# Side chains at the interface of a minibinder and a BrnT family toxin

The target, a bacterial BrnT family toxin: METVFRWDQAKARSNLRRHGVTFEEAASVFRDTLSVTIGDPLHSAEEDRFVTIGRSSRNRTLVVVHLDIRDAIRIISARLAARRERREYEEGTP

The starting binder, 87 residues long: EIRRLEFRASPEGREFAERLIEHFRKNGLGDAEVRLRSGRYLIRFPASDLESVIAFARRAYEKGDDSPAFRRLARRIWRALLRLAEQ

This is the structural model for those sequences.
Amino acid sequence: METVFRWDQAKARSNLRRHGVTFEEAASVFRDTLSVTIGDPLHSAEEDRFVTIGRSSRNRTLVVVHLDIRDAIRIISARLAARRERREYEEGTP
Amino acid sequence: EIRRLEFRASPEGREFAERLIEHFRKNGLGDAEVRLRSGRYLIRFPASDLESVIAFARRAYEKGDDSPAFRRLARRIWRALLRLAEQ
Repeated sequence: METVFRWDQAKARSNLRRHGVTFEEAASVFRDTLSVTIGDPLHSAEEDRFVTIGRSSRNRTLVVVHLDIRDAIRIISARLAARRERREYEEGTP
Repeated sequence: EIRRLEFRASPEGREFAERLIEHFRKNGLGDAEVRLRSGRYLIRFPASDLESVIAFARRAYEKGDDSPAFRRLARRIWRALLRLAEQ
């Protein structure tokens, strides 16, 4: 089953400048079988906004903000997980 | 208000979802929903149920007889739910 990814090209360029993450790498997070998605209805008045945390194809933990639209994932932003977030998701908390 | 959780319908995801459905039933959480769509489980529940779901996910992680893959998924769900609770 293939997931379709979409994004605004200007947002992708801005995200790369600000965060050092391409949206192509961000999309790869969705192949991580252990990635987890949570919704944030407080910040998505007209569309459901989601946050997915997982491992990218470059073996980095990313935080990806996206929308679910008709079986497609629209990527809004992506960043590296902060060191605390990475430890919490990759290695387990002691 | 409604909270949302999603994860892949892998073998460990299916087992987690099945146990979560039973948790909802056993605890009378009748407004919670579990759906499977496009290879992902979509779980919706009232914000009032969030603490119960967090406790469920923590216990699923701490249980000693589950596969490592299941336990890793349970931990990631537990930590994601804690992040949701901070909102």

The binder's strand 1 pairs backbone to backbone with target Thr37 and Gly39. Its helix 3 lies across target Leu34, Val36 and Ile38 and reaches an acidic helix carrying Glu85 and Glu88. All structures and binding outcomes here are computer predictions, not measurements. Each candidate is built from the current lead and compared with it.

## Strand 3 and helix 3

The first candidate is R40Q, and in the model it appears to impair binding. Binder Arg40, on strand 3, hydrogen bonds to target Thr37. Glutamine is shorter and neutral, so reach or charge may matter, but the complex is too uncertain to show where it goes.

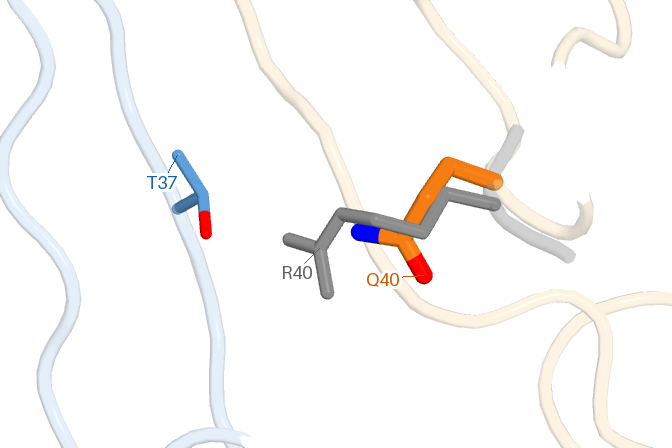
R40Q near target Thr37, with the old side chain gray, the new one orange and target residues blue. Only one of the repeated predictions is pictured each time, with dashes for its possible hydrogen bonds; a bond that most other predictions lack is treated as absent in the text.

With R40T/R72N in place, the binder is predicted to hold the target more loosely. Besides shortening position 40, this removes the helix 3 arginine that rests against target Leu34. No reliable binding arrangement emerges, and either replacement could be responsible.

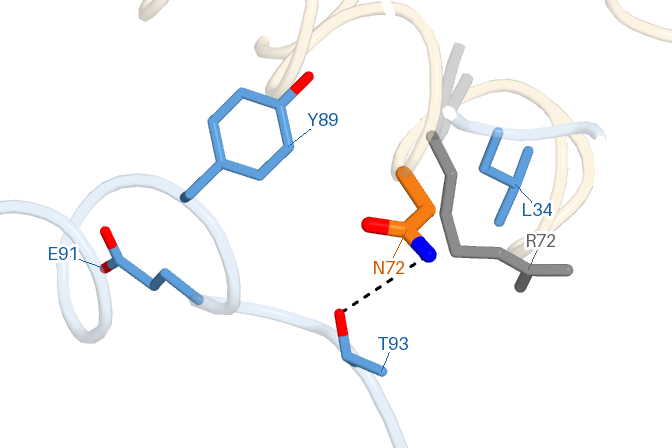
R72N with target Leu34, Tyr89, Glu91 and Thr93.

With R83N/Q87L, predicted binding goes down. Binder Arg83 lays its hydrocarbon stem against target Ile38 and Ile53 and forms a salt bridge with Glu85, despite the nearby positive charge of target Arg79. Asparagine is poorly suited to either job. However, the new placement is uncertain, and binder Gln87, a loop residue without a consistent contact, changes too.

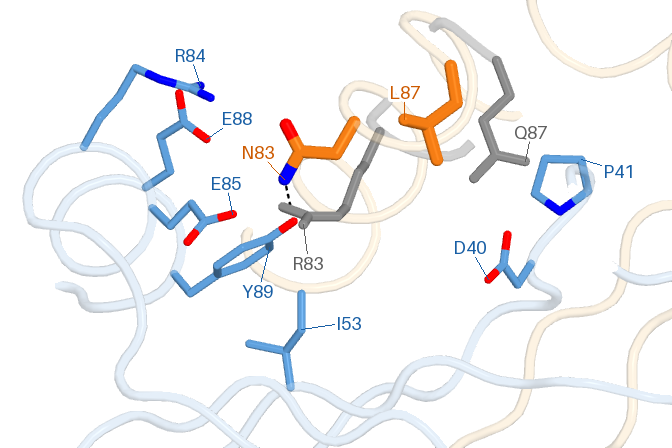
R83N/Q87L with target residues including Ile53, Glu85 and Glu88.

The binder is next changed by I2V/A80S, and the computed result is impairment. Ile2 on strand 1 grazes target Pro41, while Ala80 on helix 3 sits just within reach of target Val36, Ile38 and Tyr89. A hydroxyl may be unwelcome on that greasy patch, though the model cannot place this pair reliably.

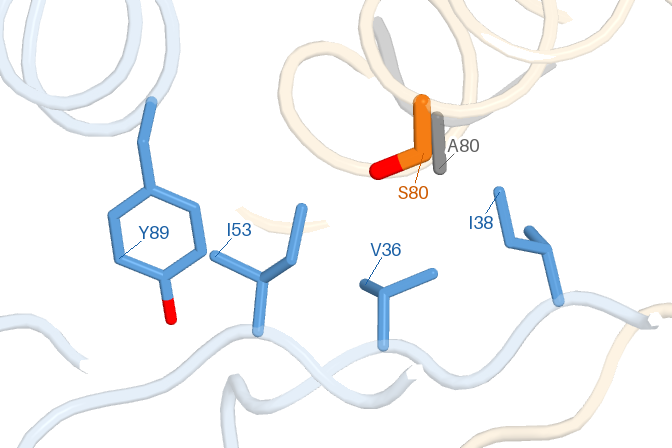
A80S with target Val36, Ile38, Ile53 and Tyr89.

## Along strand 1

Taken alone, R8H is predicted to bind more tightly than the current lead. Binder Arg8 hydrogen bonds to the backbone of target Phe30 and Arg31 and leans on Thr33. Histidine bonds to the backbone of Phe30 and Asp32 instead, nestling against Asp32 and Thr33. A compact polar ring seems to suit this turn, even though binder Arg76 loses its bond to the target Leu34 backbone. R8H is carried forward.

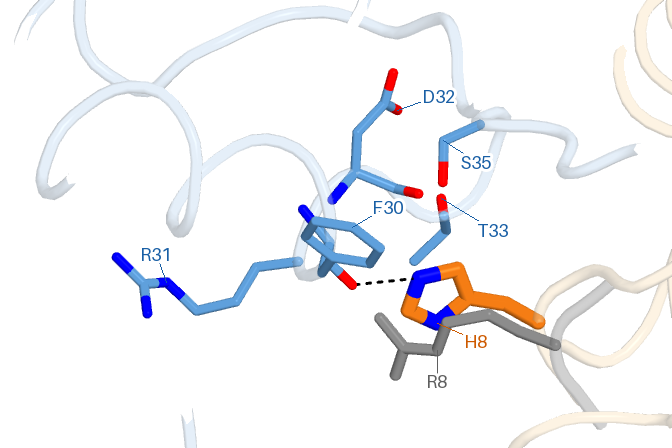
R8H with target Phe30, Arg31, Asp32 and Thr33.

Modelled engagement of the target wanes with E6D. Aspartate keeps the glutamate's backbone pairing and side-chain contact with target Thr37, and it still puts a negative charge near target Asp68. Elsewhere, binder Ala80 settles onto target Val36, while binder Arg4 loses its salt bridge to Asp48. Shortening the acid apparently leaves the repulsion unresolved, but the local contacts don't explain the decline.

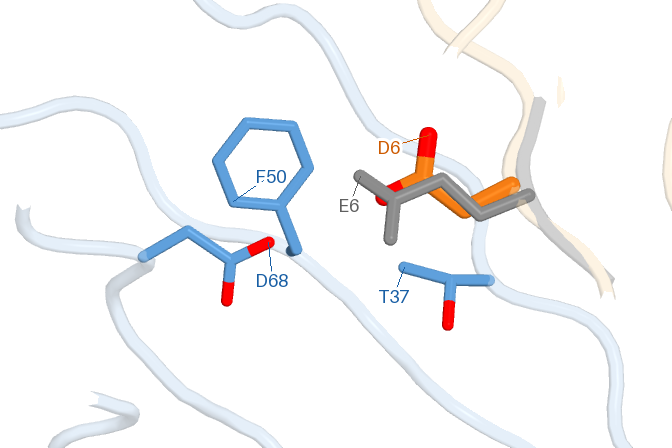
E6D with target Thr37, Phe50 and Asp68.

The next candidate, L5A/A80L, appears in the model to impair binding severely. Leu5 on strand 1 and Ala80 on helix 3 both skim target Val36 and Ile38. Shrinking one could leave a cavity and enlarging the other could crowd the interface, but without a trustworthy structure both remain guesses.

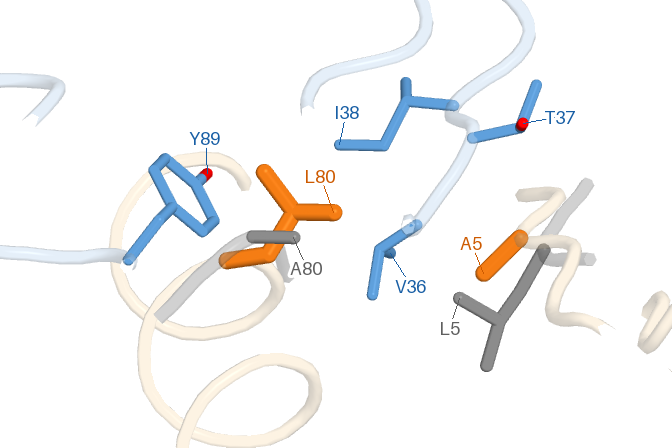
L5A/A80L with target Val36, Thr37, Ile38 and Tyr89.

## The target's acidic end and the start of strand 1

With R75S in place, the binder is expected to bind about as before. Arg75 on helix 3 hydrogen bonds to the target Glu88 backbone and lies against Glu91, whereas serine only brushes Gly92. Binder Arg76 also slips off target Leu34. These contacts seem dispensable here, and the lead keeps its arginine.

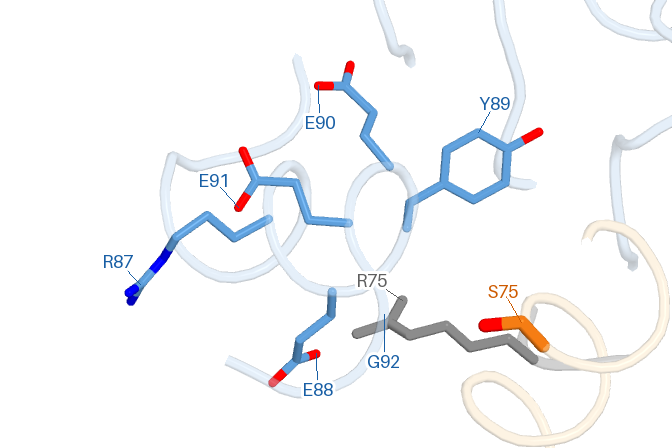
R75S with target residues including Glu88, Glu91 and Gly92.

With E1S/R4Q, predicted binding goes up. Binder position 1 stays peripheral, trading light contact with target Pro41 and His43 for a brush with Asp40. On strand 1, Gln4 preserves the backbone bond to target Gly39 and the contact with Phe50, gives up arginine's salt bridge to Asp48, and rests against Pro41. Binder Ala80 and Leu84 also close onto target Val36 and Ile38. Better nonpolar fit may outweigh the lost charge pair, though neither replacement can be credited separately. Both are carried forward.

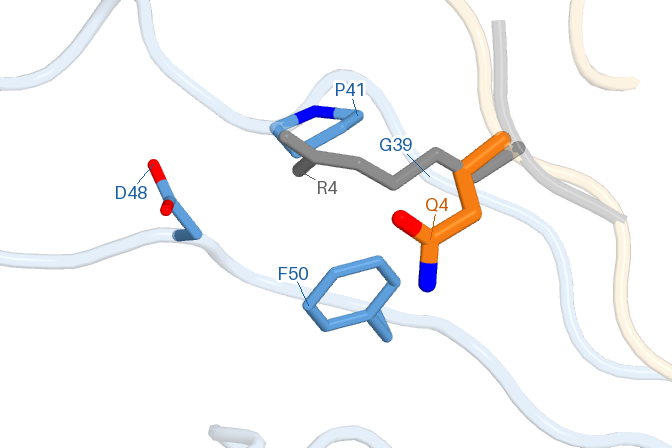
R4Q with target Gly39, Pro41, Asp48 and Phe50.

The binder is then changed by R79L, and what follows is weaker predicted binding. Its Arg79 on helix 3 forms a salt bridge with target Glu88. Leucine still touches that glutamate but cannot balance its charge, which probably costs more than is recovered by a new bridge from binder Arg76 to target Asp32.

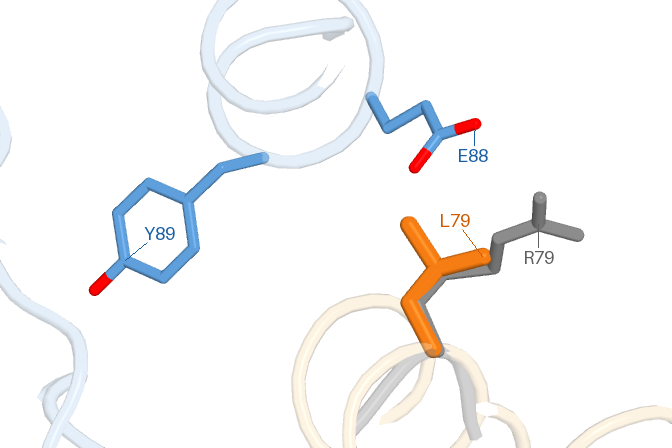
R79L with target Glu88 and Tyr89.

## The loops at binder positions 10 and 87

Taken alone, S10L is predicted to bind far less tightly than the current lead. Ser10, just past strand 1, lightly meets target Thr33, and leucine presses against it more fully. Binder His8 gains contact with target Leu34 but loses its bond to the Phe30 backbone, while binder Glu6 draws away from target Thr37 and Asp68. The added bulk seems to pry strand 1 out of position.

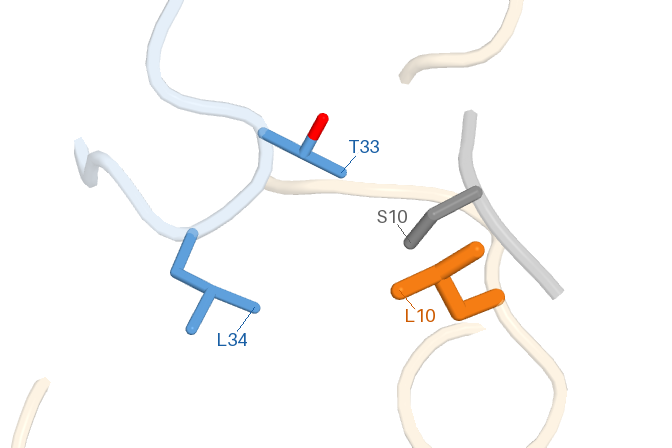
S10L with target Thr33 and Leu34.

Computed engagement of the target falls with Q87L, now tested by itself. Neither side chain at the binder's last position holds a lasting contact, although binder Arg72 comes off target Leu34. The cause is unclear, but the result warns against blaming the earlier R83N/Q87L decline entirely on position 83.

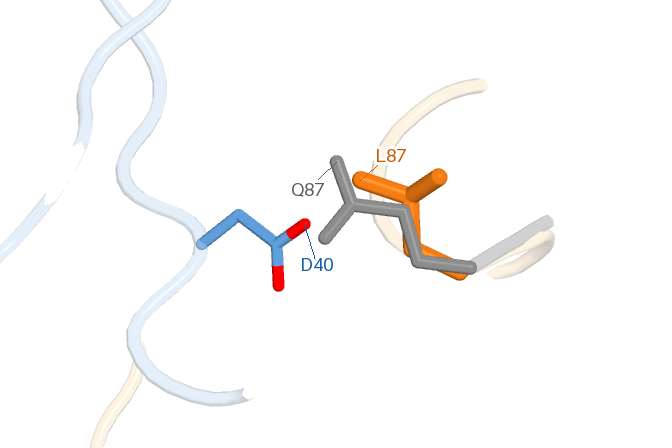
Q87L with target Asp40.

What is modelled next is S10A/Q87E, and it appears to weaken binding. Binder Ala10 sits more firmly on target Thr33 than serine does, and Glu87 finds no regular partner. Binder Glu12 gains contact with target Leu34 as Ala80 leaves Val36. Either replacement may be at fault, but closer contact with Thr33 again comes without an overall gain.

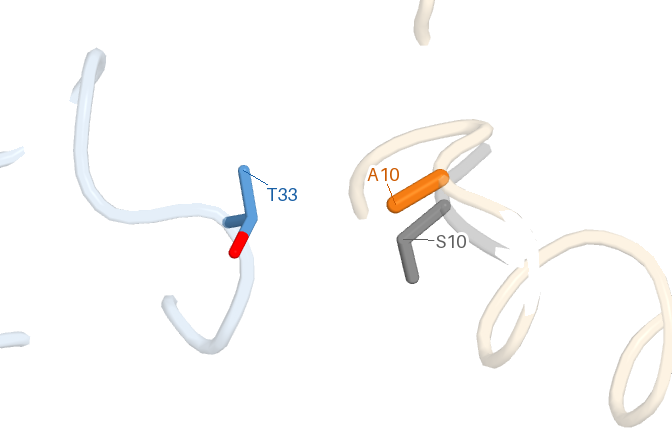
S10A with target Thr33.

## The target's sheet face and neighboring helix

With Q4W in place, the binder is predicted to hold the target more loosely. Tryptophan keeps the strand 1 backbone bond to target Gly39 and lies over Gly39 and Phe50, but it loses glutamine's contact with Pro41. The large, rigid ring may fit this spot less well than a slender chain.

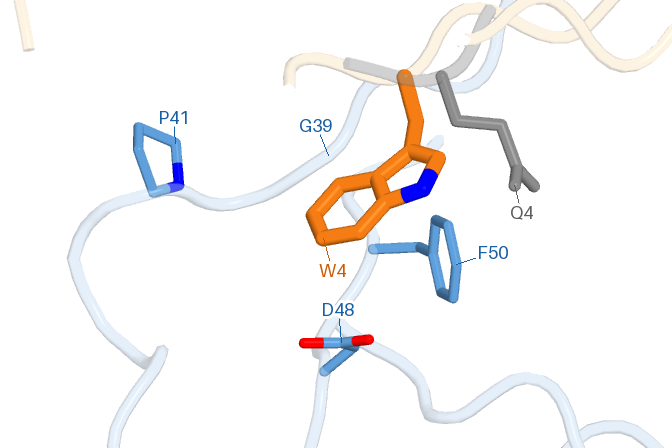
Q4W with target Gly39, Pro41, Asp48 and Phe50.

With R40Y/R83H, predicted binding drops sharply. In this lead, binder Arg40 only grazes target Phe30, and tyrosine gains a hydrogen bond to that residue's backbone. His83, however, loses arginine's hold on target Ile38 and Glu85. That loss on helix 3 is a plausible cause, unrescued by a new bridge from binder Arg76 to target Asp32, but the replacements are not tested separately.

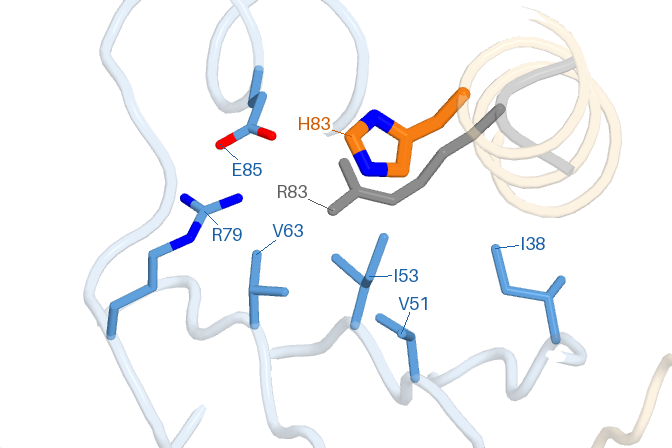
R83H with target residues including Ile38, Arg79 and Glu85.

The binder is changed by R75K, and a large predicted impairment follows. Lysine retains arginine's contact and salt bridge with target Glu91 but loses its contact and backbone hydrogen bond with Glu88. Since serine also lacks that bond and is tolerated in an earlier lead, the contacts don't explain so large a drop.

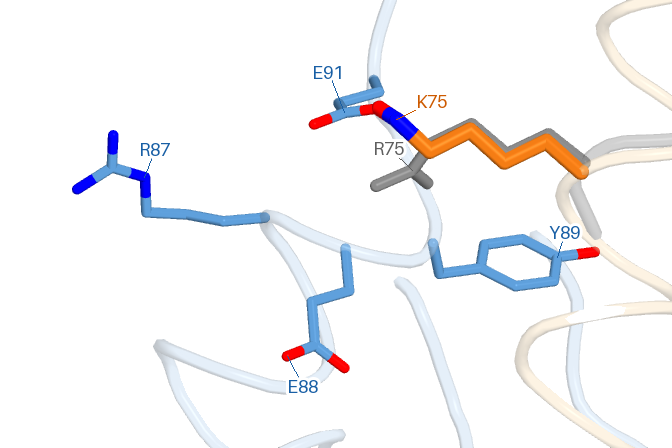
R75K with target Arg87, Glu88, Tyr89 and Glu91.

Taken alone, E6M is expected to bind more tightly than the current lead. Methionine maintains the strand 1 pairing and contact with target Thr37, reaches Phe50, and removes the negative charge beside Asp68. Binder Arg40 now forms a salt bridge with that aspartate. Nonpolar contact and relief of repulsion probably both help, which fits the lack of benefit from the still acidic E6D. E6M is carried forward.

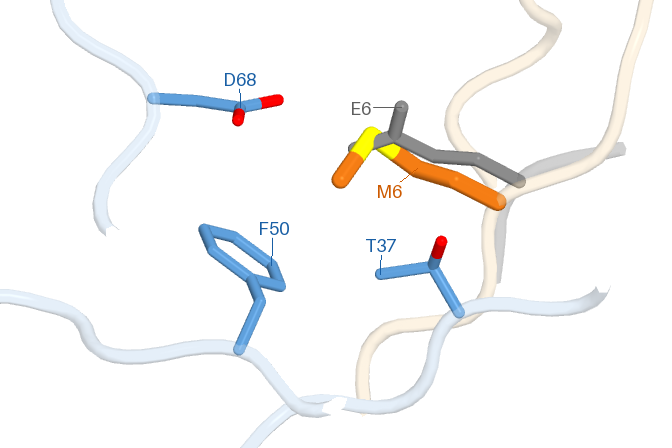
E6M with target Thr37, Phe50 and Asp68.

Modelled engagement of the target declines with R37Y/R75K. On binder strand 2, tyrosine stays at the fringe of target Asp68 and Arg70, just as arginine does. Lys75 touches target Glu91 but loses arginine's bond to the Glu88 backbone and its contact with Gly92. The earlier result makes lysine the likelier cause, though tyrosine may contribute.

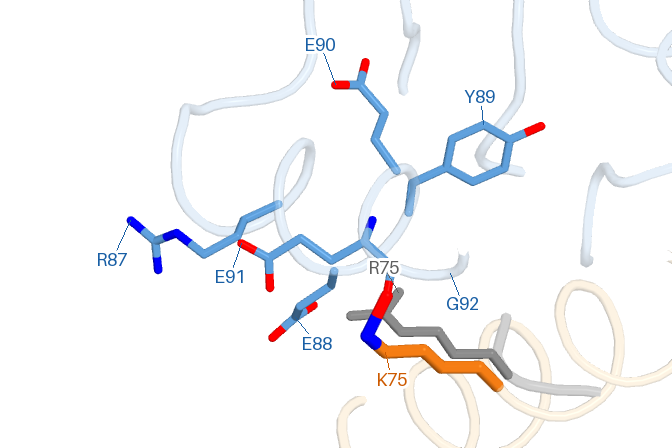
R75K with target residues including Glu88, Glu91 and Gly92.

## What the target wants

The best design overall carries E1S/R4Q/E6M/R8H: SIRQLMFHASPEGREFAERLIEHFRKNGLGDAEVRLRSGRYLIRFPASDLESVIAFARRAYEKGDDSPAFRRLARRIWRALLRLAEQ

It is predicted to bind far better than the starting binder, with a confidently modelled interface.

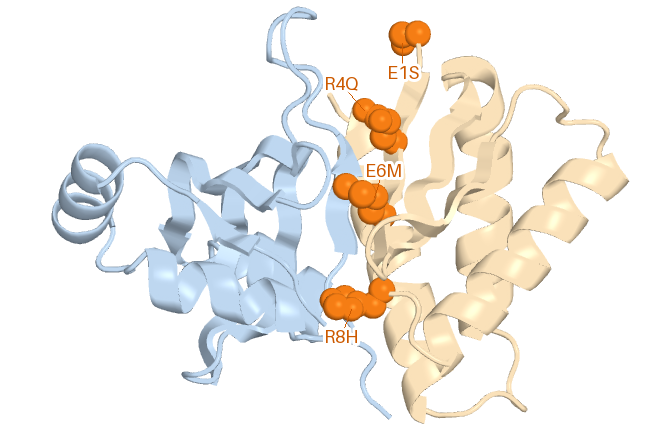
The whole final complex, with the target pale blue, the binder pale orange and side chains that differ from the start as orange spheres.

The predictions favor a binder strand paired with target Thr37 and Gly39. Along it, they favor a slender, neutral glutamine at position 4 (introduced together with Ser1), a flexible nonpolar methionine at 6 against target Phe50, and histidine at 8 to bond with the backbone of target Phe30 and Asp32. Binder Arg40 complements target Asp68, while binder Ser38 hydrogen bonds to Asp71.

On helix 3, the preferred design covers target Leu34, Val36 and Ile38 with Leu73, Ile77 and Leu84, helped by the stems of Arg72 and Arg76, and Arg76 also bonds to target Tyr89. These roles come from the structure rather than from isolated replacements. The predictions also favor keeping binder Arg79 and Arg83 toward the target's acidic helix, although the evidence for Arg83 comes from paired replacements.

They argue against an acid at binder position 6, bulky side chains at 4 or 10, leucine at 79 or 87, and lysine at 75, where even a replacement that preserves the charge can be costly.